# Substitutions in a minibinder against nucleoside 2-deoxyribosyltransferase

The target is nucleoside 2-deoxyribosyltransferase: MDKMKDKKTVFLCTPHKLGDLNYELIKRIESLGFNVLCAVTHSPKNVPYNERFKKNVELIRKADIFIAVLKDYGKDLTAEVGMAYAWDMPRIGINYNAEEKDVMCYYALQKIIEPGQLEEVLSEMIALQ

The starting binder is: SNKNRRVMFLPAKEKEVVLAEFQADLARLRAAGSGSPKQKEDIAKTEKKIRVVEKLLVETKAEEAARQQ

The two are predicted to dock like this:
Amino acid sequence: MDKMKDKKTVFLCTPHKLGDLNYELIKRIESLGFNVLCAVTHSPKNVPYNERFKKNVELIRKADIFIAVLKDYGKDLTAEVGMAYAWDMPRIGINYNAEEKDVMCYYALQKIIEPGQLEEVLSEMIALQ
Amino acid sequence: SNKNRRVMFLPAKEKEVVLAEFQADLARLRAAGSGSPKQKEDIAKTEKKIRVVEKLLVETKAEEAARQQ
Repeated sequence: MDKMKDKKTVFLCTPHKLGDLNYELIKRIESLGFNVLCAVTHSPKNVPYNERFKKNVELIRKADIFIAVLKDYGKDLTAEVGMAYAWDMPRIGINYNAEEKDVMCYYALQKIIEPGQLEEVLSEMIALQ
Repeated sequence: SNKNRRVMFLPAKEKEVVLAEFQADLARLRAAGSGSPKQKEDIAKTEKKIRVVEKLLVETKAEEAARQQ
């Protein structure tokens, strides 16, 4: 179905230690024809913190779509959402336990979807491009 | 086409404009009448865009109405 000549890249912004959910989400997104970048699979853990920051920023900037996994998230995810906002990237969140009071994260995202809606929303984004 | 960018996130009024543009595109594609594989592909893509925007428009109108309550 979707042999797009400009295959789109997703940055999957995950909180620390998402475990198997991280790989499940990557697989689901890849099944729709996206490349997926994320810190868990693309940033080495045994580098100086400043190099990890630089790598994470690089990964975000390579992506066409920013997806935040809003499950027990903290300061690092919120900062990355802010970067996606500042760079005007298409940016959505997946609601596991999103909190409206986290205004710098919650309101910086264009849409917060339920986990079961992921394929539908991404398919709609593909169709409209 | 610039009319396709970020449609998912537009307000309802702007989605209505985009929908009308897609409908006009579909009419032009059908009127060209070649029957070529390219034309059939373009028609199918445009028909899908219309269906998606119609669905999103319903959702956005409901969201906007809820905010006004």

Every structure and change in binding described here is computed, not measured.

## Round 1: p.Arg6His/p.Phe9Gln

Does p.Arg6His/p.Phe9Gln improve, impair or maintain binding?

Prediction: It likely impairs binding, so the starting design remains the incumbent. In binder helix 1, His6 trades arginine's salt bridge with target Asp88 for hydrogen bonds to Asp88 and Gln110. Binder Phe9 lies against target Ile92, Gln110 and Met125, whereas Gln9 only grazes Arg91 and Gln110. Losing that hydrophobic cover is a plausible cost, though the two effects cannot be separated.

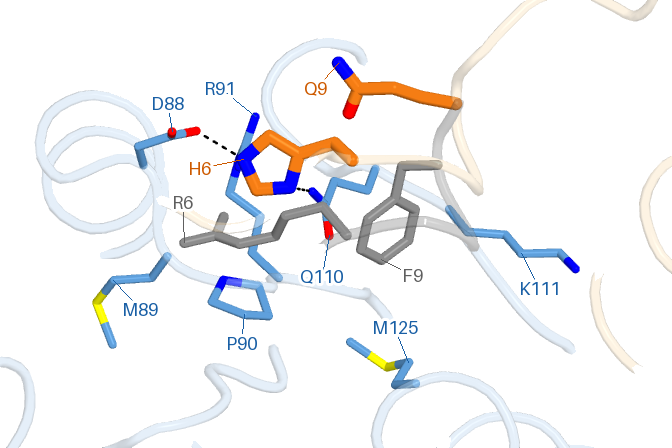
The p.Arg6His/p.Phe9Gln sites, with old side chains gray, new ones orange and target residues, including Asp88, Gln110 and Met125, blue. These views use one predicted model apiece and draw its polar contacts as dashes; the text counts only contacts that most of the models share.

## Round 2: p.Lys55Arg/p.Leu56Asp

Is p.Lys55Arg/p.Leu56Asp worth making?

Prediction: Probably not; binding is predicted to fall sharply. In the incumbent's helix 3, Lys55 forms salt bridges with target Glu120 and Glu124, and Leu56 brushes target Glu124 and Leu128. The variant cannot be placed reliably on the target, so its contacts are unknown. An aspartate beside these glutamates may be repelled, but the arginine could also contribute.

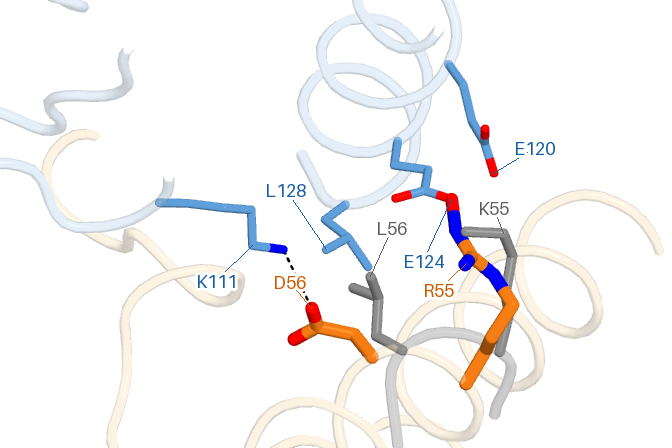
The p.Lys55Arg/p.Leu56Asp sites with target Glu120, Glu124 and Leu128.

## Round 3: p.Asn2His/p.Arg5Leu

Is binding impaired by p.Asn2His/p.Arg5Leu?

Prediction: Not at all; modelled binding is enhanced, and both substitutions are carried forward. Neither original helix 1 residue holds a steady contact with the target. Now Leu5 nestles against target Lys8, Asp64, Ile65 and Met125, while His2 lightly touches target Asp64 and Pro90. Leucine's nonpolar side chain seems suited to this partly hydrophobic patch, although the gain belongs to the pair.

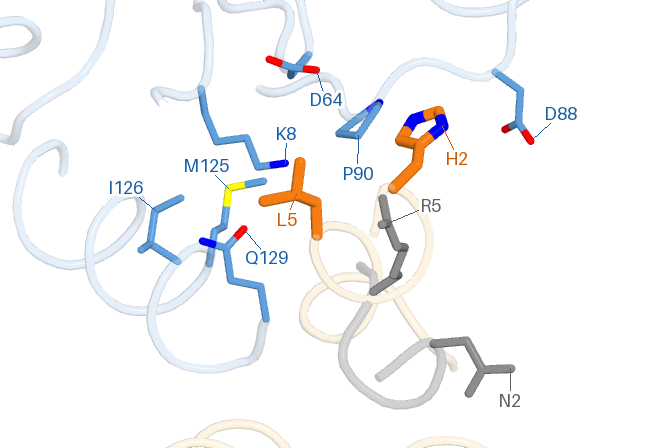
The p.Asn2His/p.Arg5Leu sites, with the old binder laid onto the new pose, near target Lys8, Asp64, Pro90 and Met125.

## Round 4: p.Arg6Gln

Would you expect p.Arg6Gln to destabilise the complex?

Prediction: No, the complex is likely stabilised, and Gln6 joins the incumbent. It gives up the salt bridge with target Asp88 but keeps the hydrogen bond to that residue's backbone and the contact with Pro90. It adds a hydrogen bond to target Gln110, and binder Leu5 picks up target Pro90 and Ile126. A neutral amide linking two polar partners apparently serves better here than a charge pair.

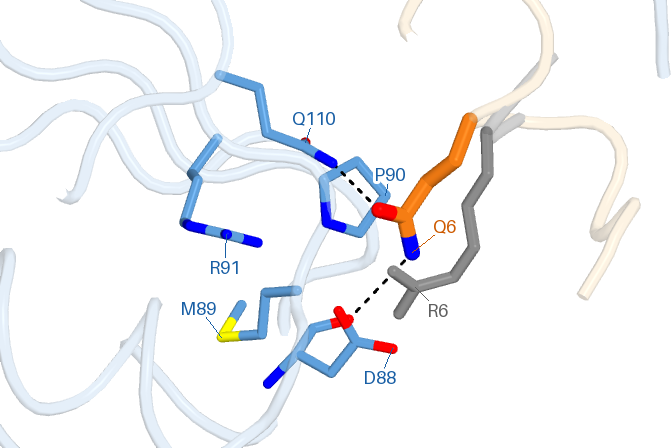
The p.Arg6Gln site with target Asp88, Pro90 and Gln110.

## Round 5: p.Val52Tyr

Is p.Val52Tyr harmful or helpful?

Prediction: Very harmful, apparently. Val52, in binder helix 3, rests on target Glu124 and Leu128. Tyrosine hydrogen-bonds to the Glu124 backbone and lies against target Ala127 and Leu128. However, binder Lys48 loses target Ala127, and binder Lys49 loses its hydrogen bond to the backbone of target Gln129. The large ring may make its own contacts at its neighbours' expense.

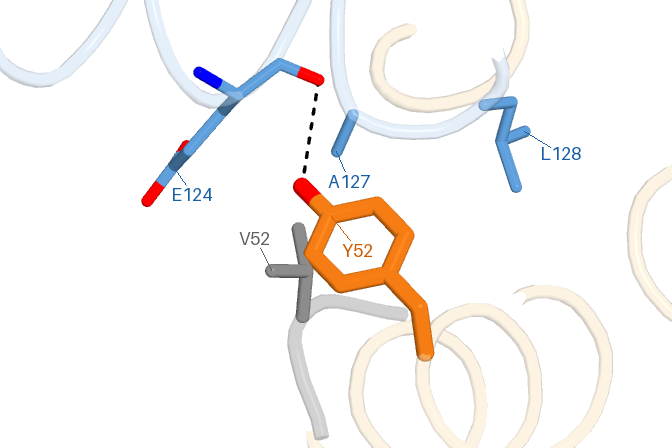
The p.Val52Tyr site beside target Glu124, Ala127 and Leu128.

## Round 6: p.Asn4Phe

What is your estimate for p.Asn4Phe: is binding improved, impaired or maintained?

Prediction: It is likely impaired, and severely. Both side chains at this helix 1 position touch target Gln129, and binder Val53 even gains contact with target Leu128. The contacts do not explain the loss.

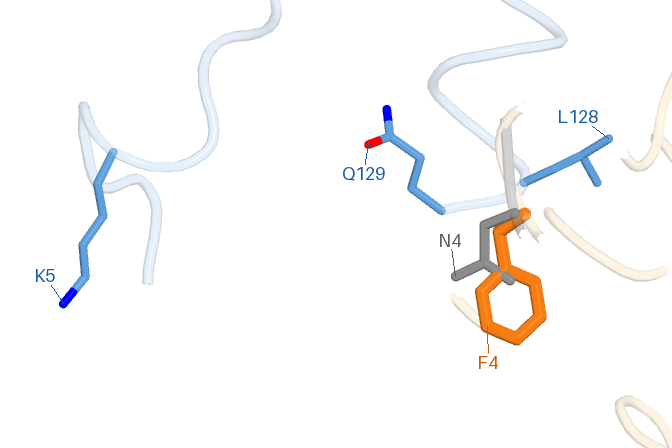
The p.Asn4Phe site with target Lys5, Leu128 and Gln129.

## Round 7: p.Val7Phe

Consider p.Val7Phe for the binder. Is it worth it?

Prediction: Probably not; a large drop in binding is expected. Phenylalanine meets target Leu128 from helix 1 just as valine does, while binder Lys48 loses target Ala127. That contact also disappears with p.Val52Tyr, which suggests that aromatic bulk around Leu128 disturbs the seating of helix 3.

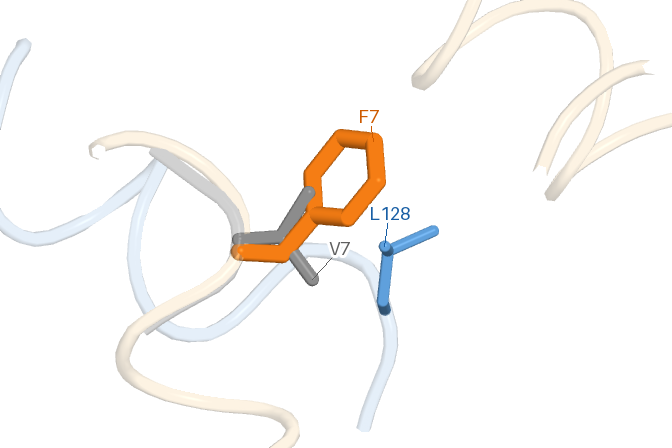
The p.Val7Phe site beside target Leu128.

## Round 8: p.Asn4Asp/p.Asp42Glu

Does binding suffer with p.Asn4Asp/p.Asp42Glu?

Prediction: No, it is predicted to be preserved, and the incumbent stays. Binder Asp4 keeps asparagine's contact with target Gln129, and position 42 in helix 3 has no lasting target contact either way. Set beside round 6, this suggests that position 4 tolerates a new charge better than a large hydrophobic ring.

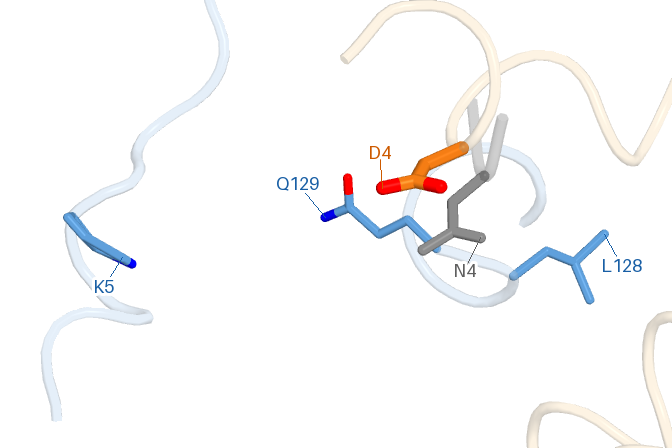
The p.Asn4Asp site with target Lys5, Leu128 and Gln129.

## Round 9: p.Val53Leu

Should p.Val53Leu be expected to destabilise the complex?

Prediction: No, it likely stabilises the complex, and Leu53 is carried forward. Valine at this helix 3 position scarcely reaches target Leu128, whereas leucine settles against it. Binder Gln6 also gains packing against target Gln110. The extra carbon probably closes a hydrophobic gap without crowding the neighbours.

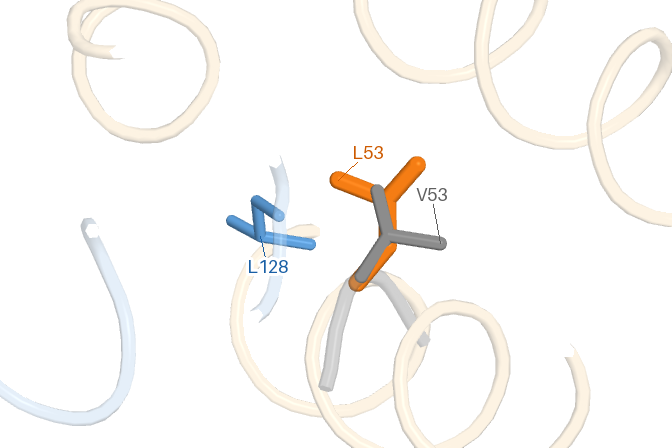
The p.Val53Leu site beside target Leu128.

## Round 10: p.Leu53Met

Does p.Leu53Met help or harm?

Prediction: Neither, apparently, so Leu53 stays. Methionine also reaches target Leu128. Elsewhere, binder Glu63 gains a salt bridge with target Lys111, while binder Met8 loses target Glu124. Either nonpolar side chain seems long enough for position 53.

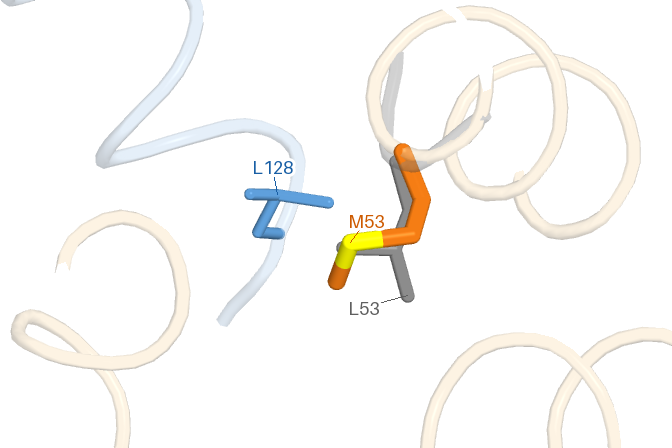
The p.Leu53Met site beside target Leu128.

## Round 11: p.His2Phe

Will p.His2Phe improve, impair or maintain binding?

Prediction: It likely maintains binding, and His2 is retained. At the start of helix 1, histidine leans on target Pro90, while phenylalanine spreads across Asp64, Asp88, Met89 and Pro90. The wider contact brings no evident benefit, perhaps because covering acidic groups with a nonpolar ring offsets the added packing.

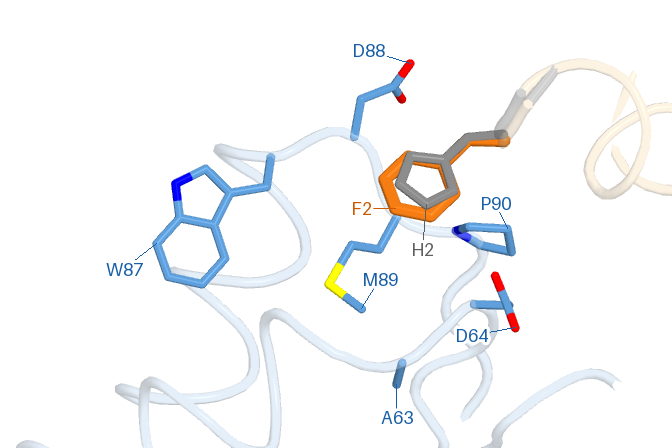
The p.His2Phe site with target Asp64, Asp88, Met89 and Pro90.

## Round 12: p.Gln6Arg/p.Met8Tyr

Would p.Gln6Arg/p.Met8Tyr be worthwhile?

Prediction: Probably not; computed binding falls. Arg6 restores the salt bridge with target Asp88 but lacks glutamine's hydrogen bonds to the Asp88 backbone and Gln110. Also in helix 1, Tyr8 keeps methionine's contacts with target Val121, Glu124 and Met125 and adds Lys111, which binder Phe9 loses. Round 4 makes the arginine a reasonable suspect, but tyrosine's own effect is unresolved.

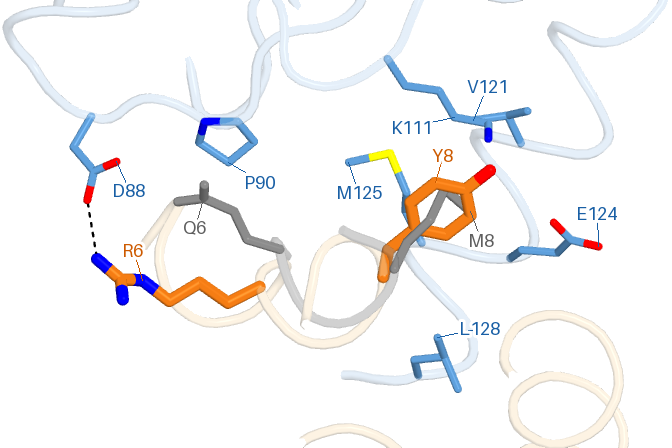
The p.Gln6Arg/p.Met8Tyr sites with target Asp88, Lys111, Val121, Glu124 and Met125.

## Round 13: p.Phe9Trp/p.Lys45Tyr

Is binding impaired by p.Phe9Trp/p.Lys45Tyr?

Prediction: Yes, modelled binding is greatly impaired. Trp9 retains phenylalanine's contacts with target Ile92, Gln110, Lys111 and Met125 and adds a hydrogen bond to Gln110. In helix 3, Tyr45 reaches target Lys3 and Met4, where lysine has no steady partner. Yet binder Gln6 loses its packing against target Gln110, and binder Lys48 loses target Ala127. Either larger residue might be upsetting the existing fit.

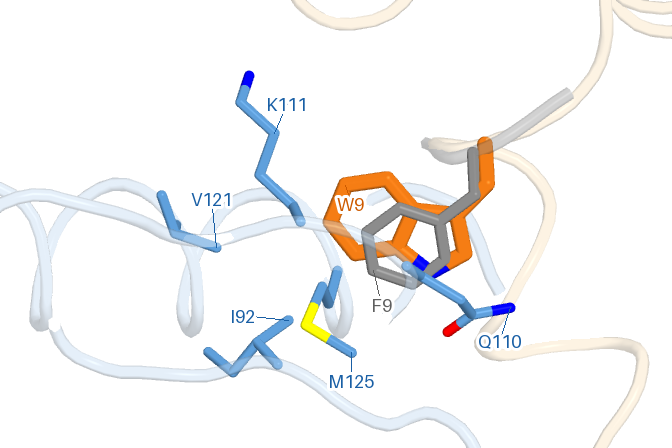
The p.Phe9Trp site with target Ile92, Gln110, Lys111 and Met125.

## Round 14: p.Gln6Trp

Would you expect a less stable complex with p.Gln6Trp?

Prediction: Yes, it is likely far less stable. The hydrogen bonds to target Asp88 and Gln110 vanish, and the binder shifts, with Trp6 lying against target Lys8, Ile65, Pro90, Met125, Ile126 and Gln129. Binder His2 and Leu5 both lose target Pro90, and binder Asn4 loses target Gln129. Tryptophan appears to abandon a polar anchor and intrude on the patch that Leu5 already occupies.

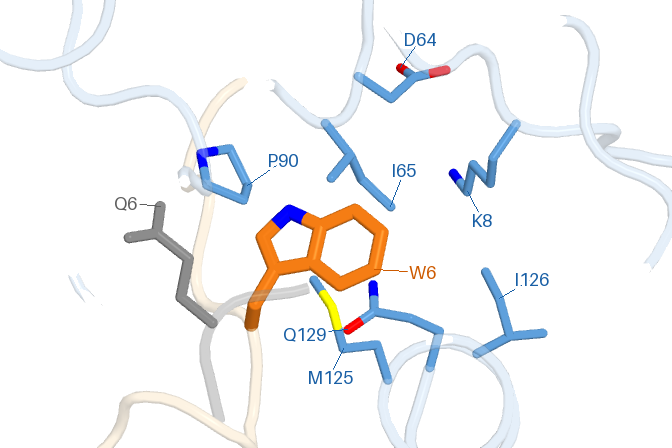
The p.Gln6Trp site with target Lys8, Ile65, Pro90, Met125 and Ile126.

## Round 15: p.Gln6Asp

Is p.Gln6Asp helpful or harmful?

Prediction: Harmful, apparently. Aspartate loses glutamine's hydrogen bonds and packing, and it places a negative charge near target Asp88. Its side chain is shorter and has no amide to donate a hydrogen bond, so lost bonding and repulsion may both contribute.

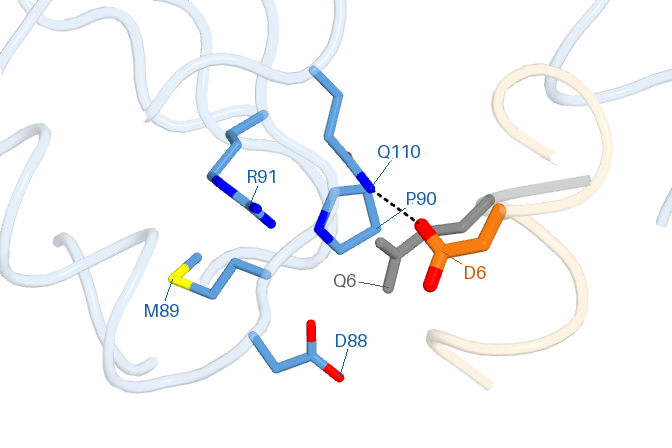
The p.Gln6Asp site with target Asp88, Pro90 and Gln110.

## Round 16: p.Leu5Met

Do you estimate that p.Leu5Met improves, impairs or maintains binding?

Prediction: It likely impairs binding. Methionine keeps leucine's contacts with target Asp64, Ile65 and Pro90 but not Gln129, and binder Leu53 comes away from target Leu128. Branched leucine may seat the binder more firmly than a flexible, unbranched chain does.

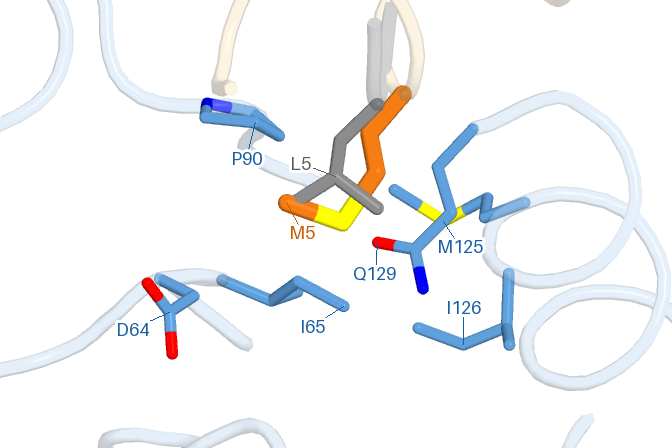
The p.Leu5Met site with target Asp64, Ile65, Pro90 and Gln129.

## Round 17: p.Glu41Asn

Is p.Glu41Asn worth adopting?

Prediction: Not for binding; no change is expected, and the incumbent stands. Neither side chain at this helix 3 position engages the target steadily, which probably explains why removing the charge matters little.

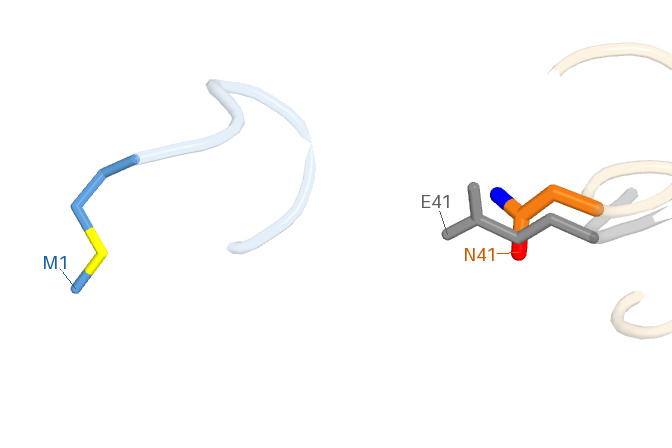
The p.Glu41Asn site with target Met1.

## The final design and what the target wants

The best design is the incumbent from round 9, which carries p.Asn2His/p.Arg5Leu/p.Arg6Gln/p.Val53Leu. It is predicted to bind far better than the starting design, and its interface is modelled with confidence.

Its sequence is: SHKNLQVMFLPAKEKEVVLAEFQADLARLRAAGSGSPKQKEDIAKTEKKIRVLEKLLVETKAEEAARQQ

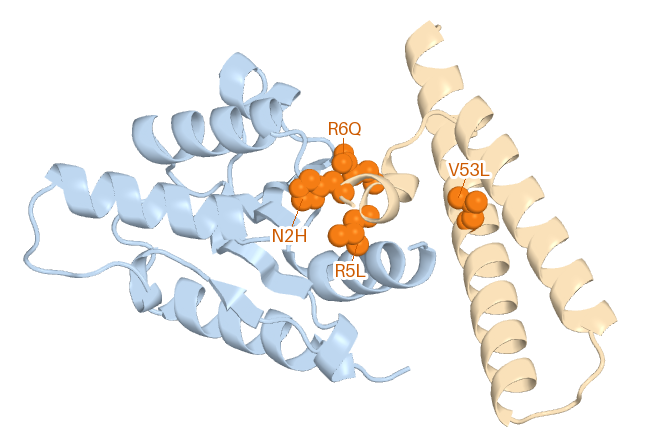
The whole final complex, with the target pale blue, the binder pale orange and side chains that differ from the start as orange spheres.

In binder helix 1, the predictions favour a neutral polar anchor among hydrophobic residues. Gln6 bonds to the target's Asp88 backbone and Gln110, and it outperforms arginine, aspartate and tryptophan. Leu5 covers target Ile65 and Pro90 and is preferred to methionine. Binder Met8 and Phe9 cover the surface around target Ile92, Val121 and Met125, though neither is varied alone. Position 2 accepts histidine or phenylalanine, while position 4 seems best kept small and polar.

Around target Leu128, the predictions favour aliphatic side chains of fitting size: valine at binder positions 7 and 52, and leucine or methionine at 53. The lysines of helix 3 complete the interface, with Lys48 on target Ala127, Lys49 bonded to the backbone of target Gln129, and Lys55 paired with target Glu120 and Glu124.

The changes to avoid are large aromatics at binder positions 4, 6, 7 and 52, and negative charge at 6 and possibly 56. On this target, a substitution that adds a contact often fares worse in the predictions when its neighbours lose theirs.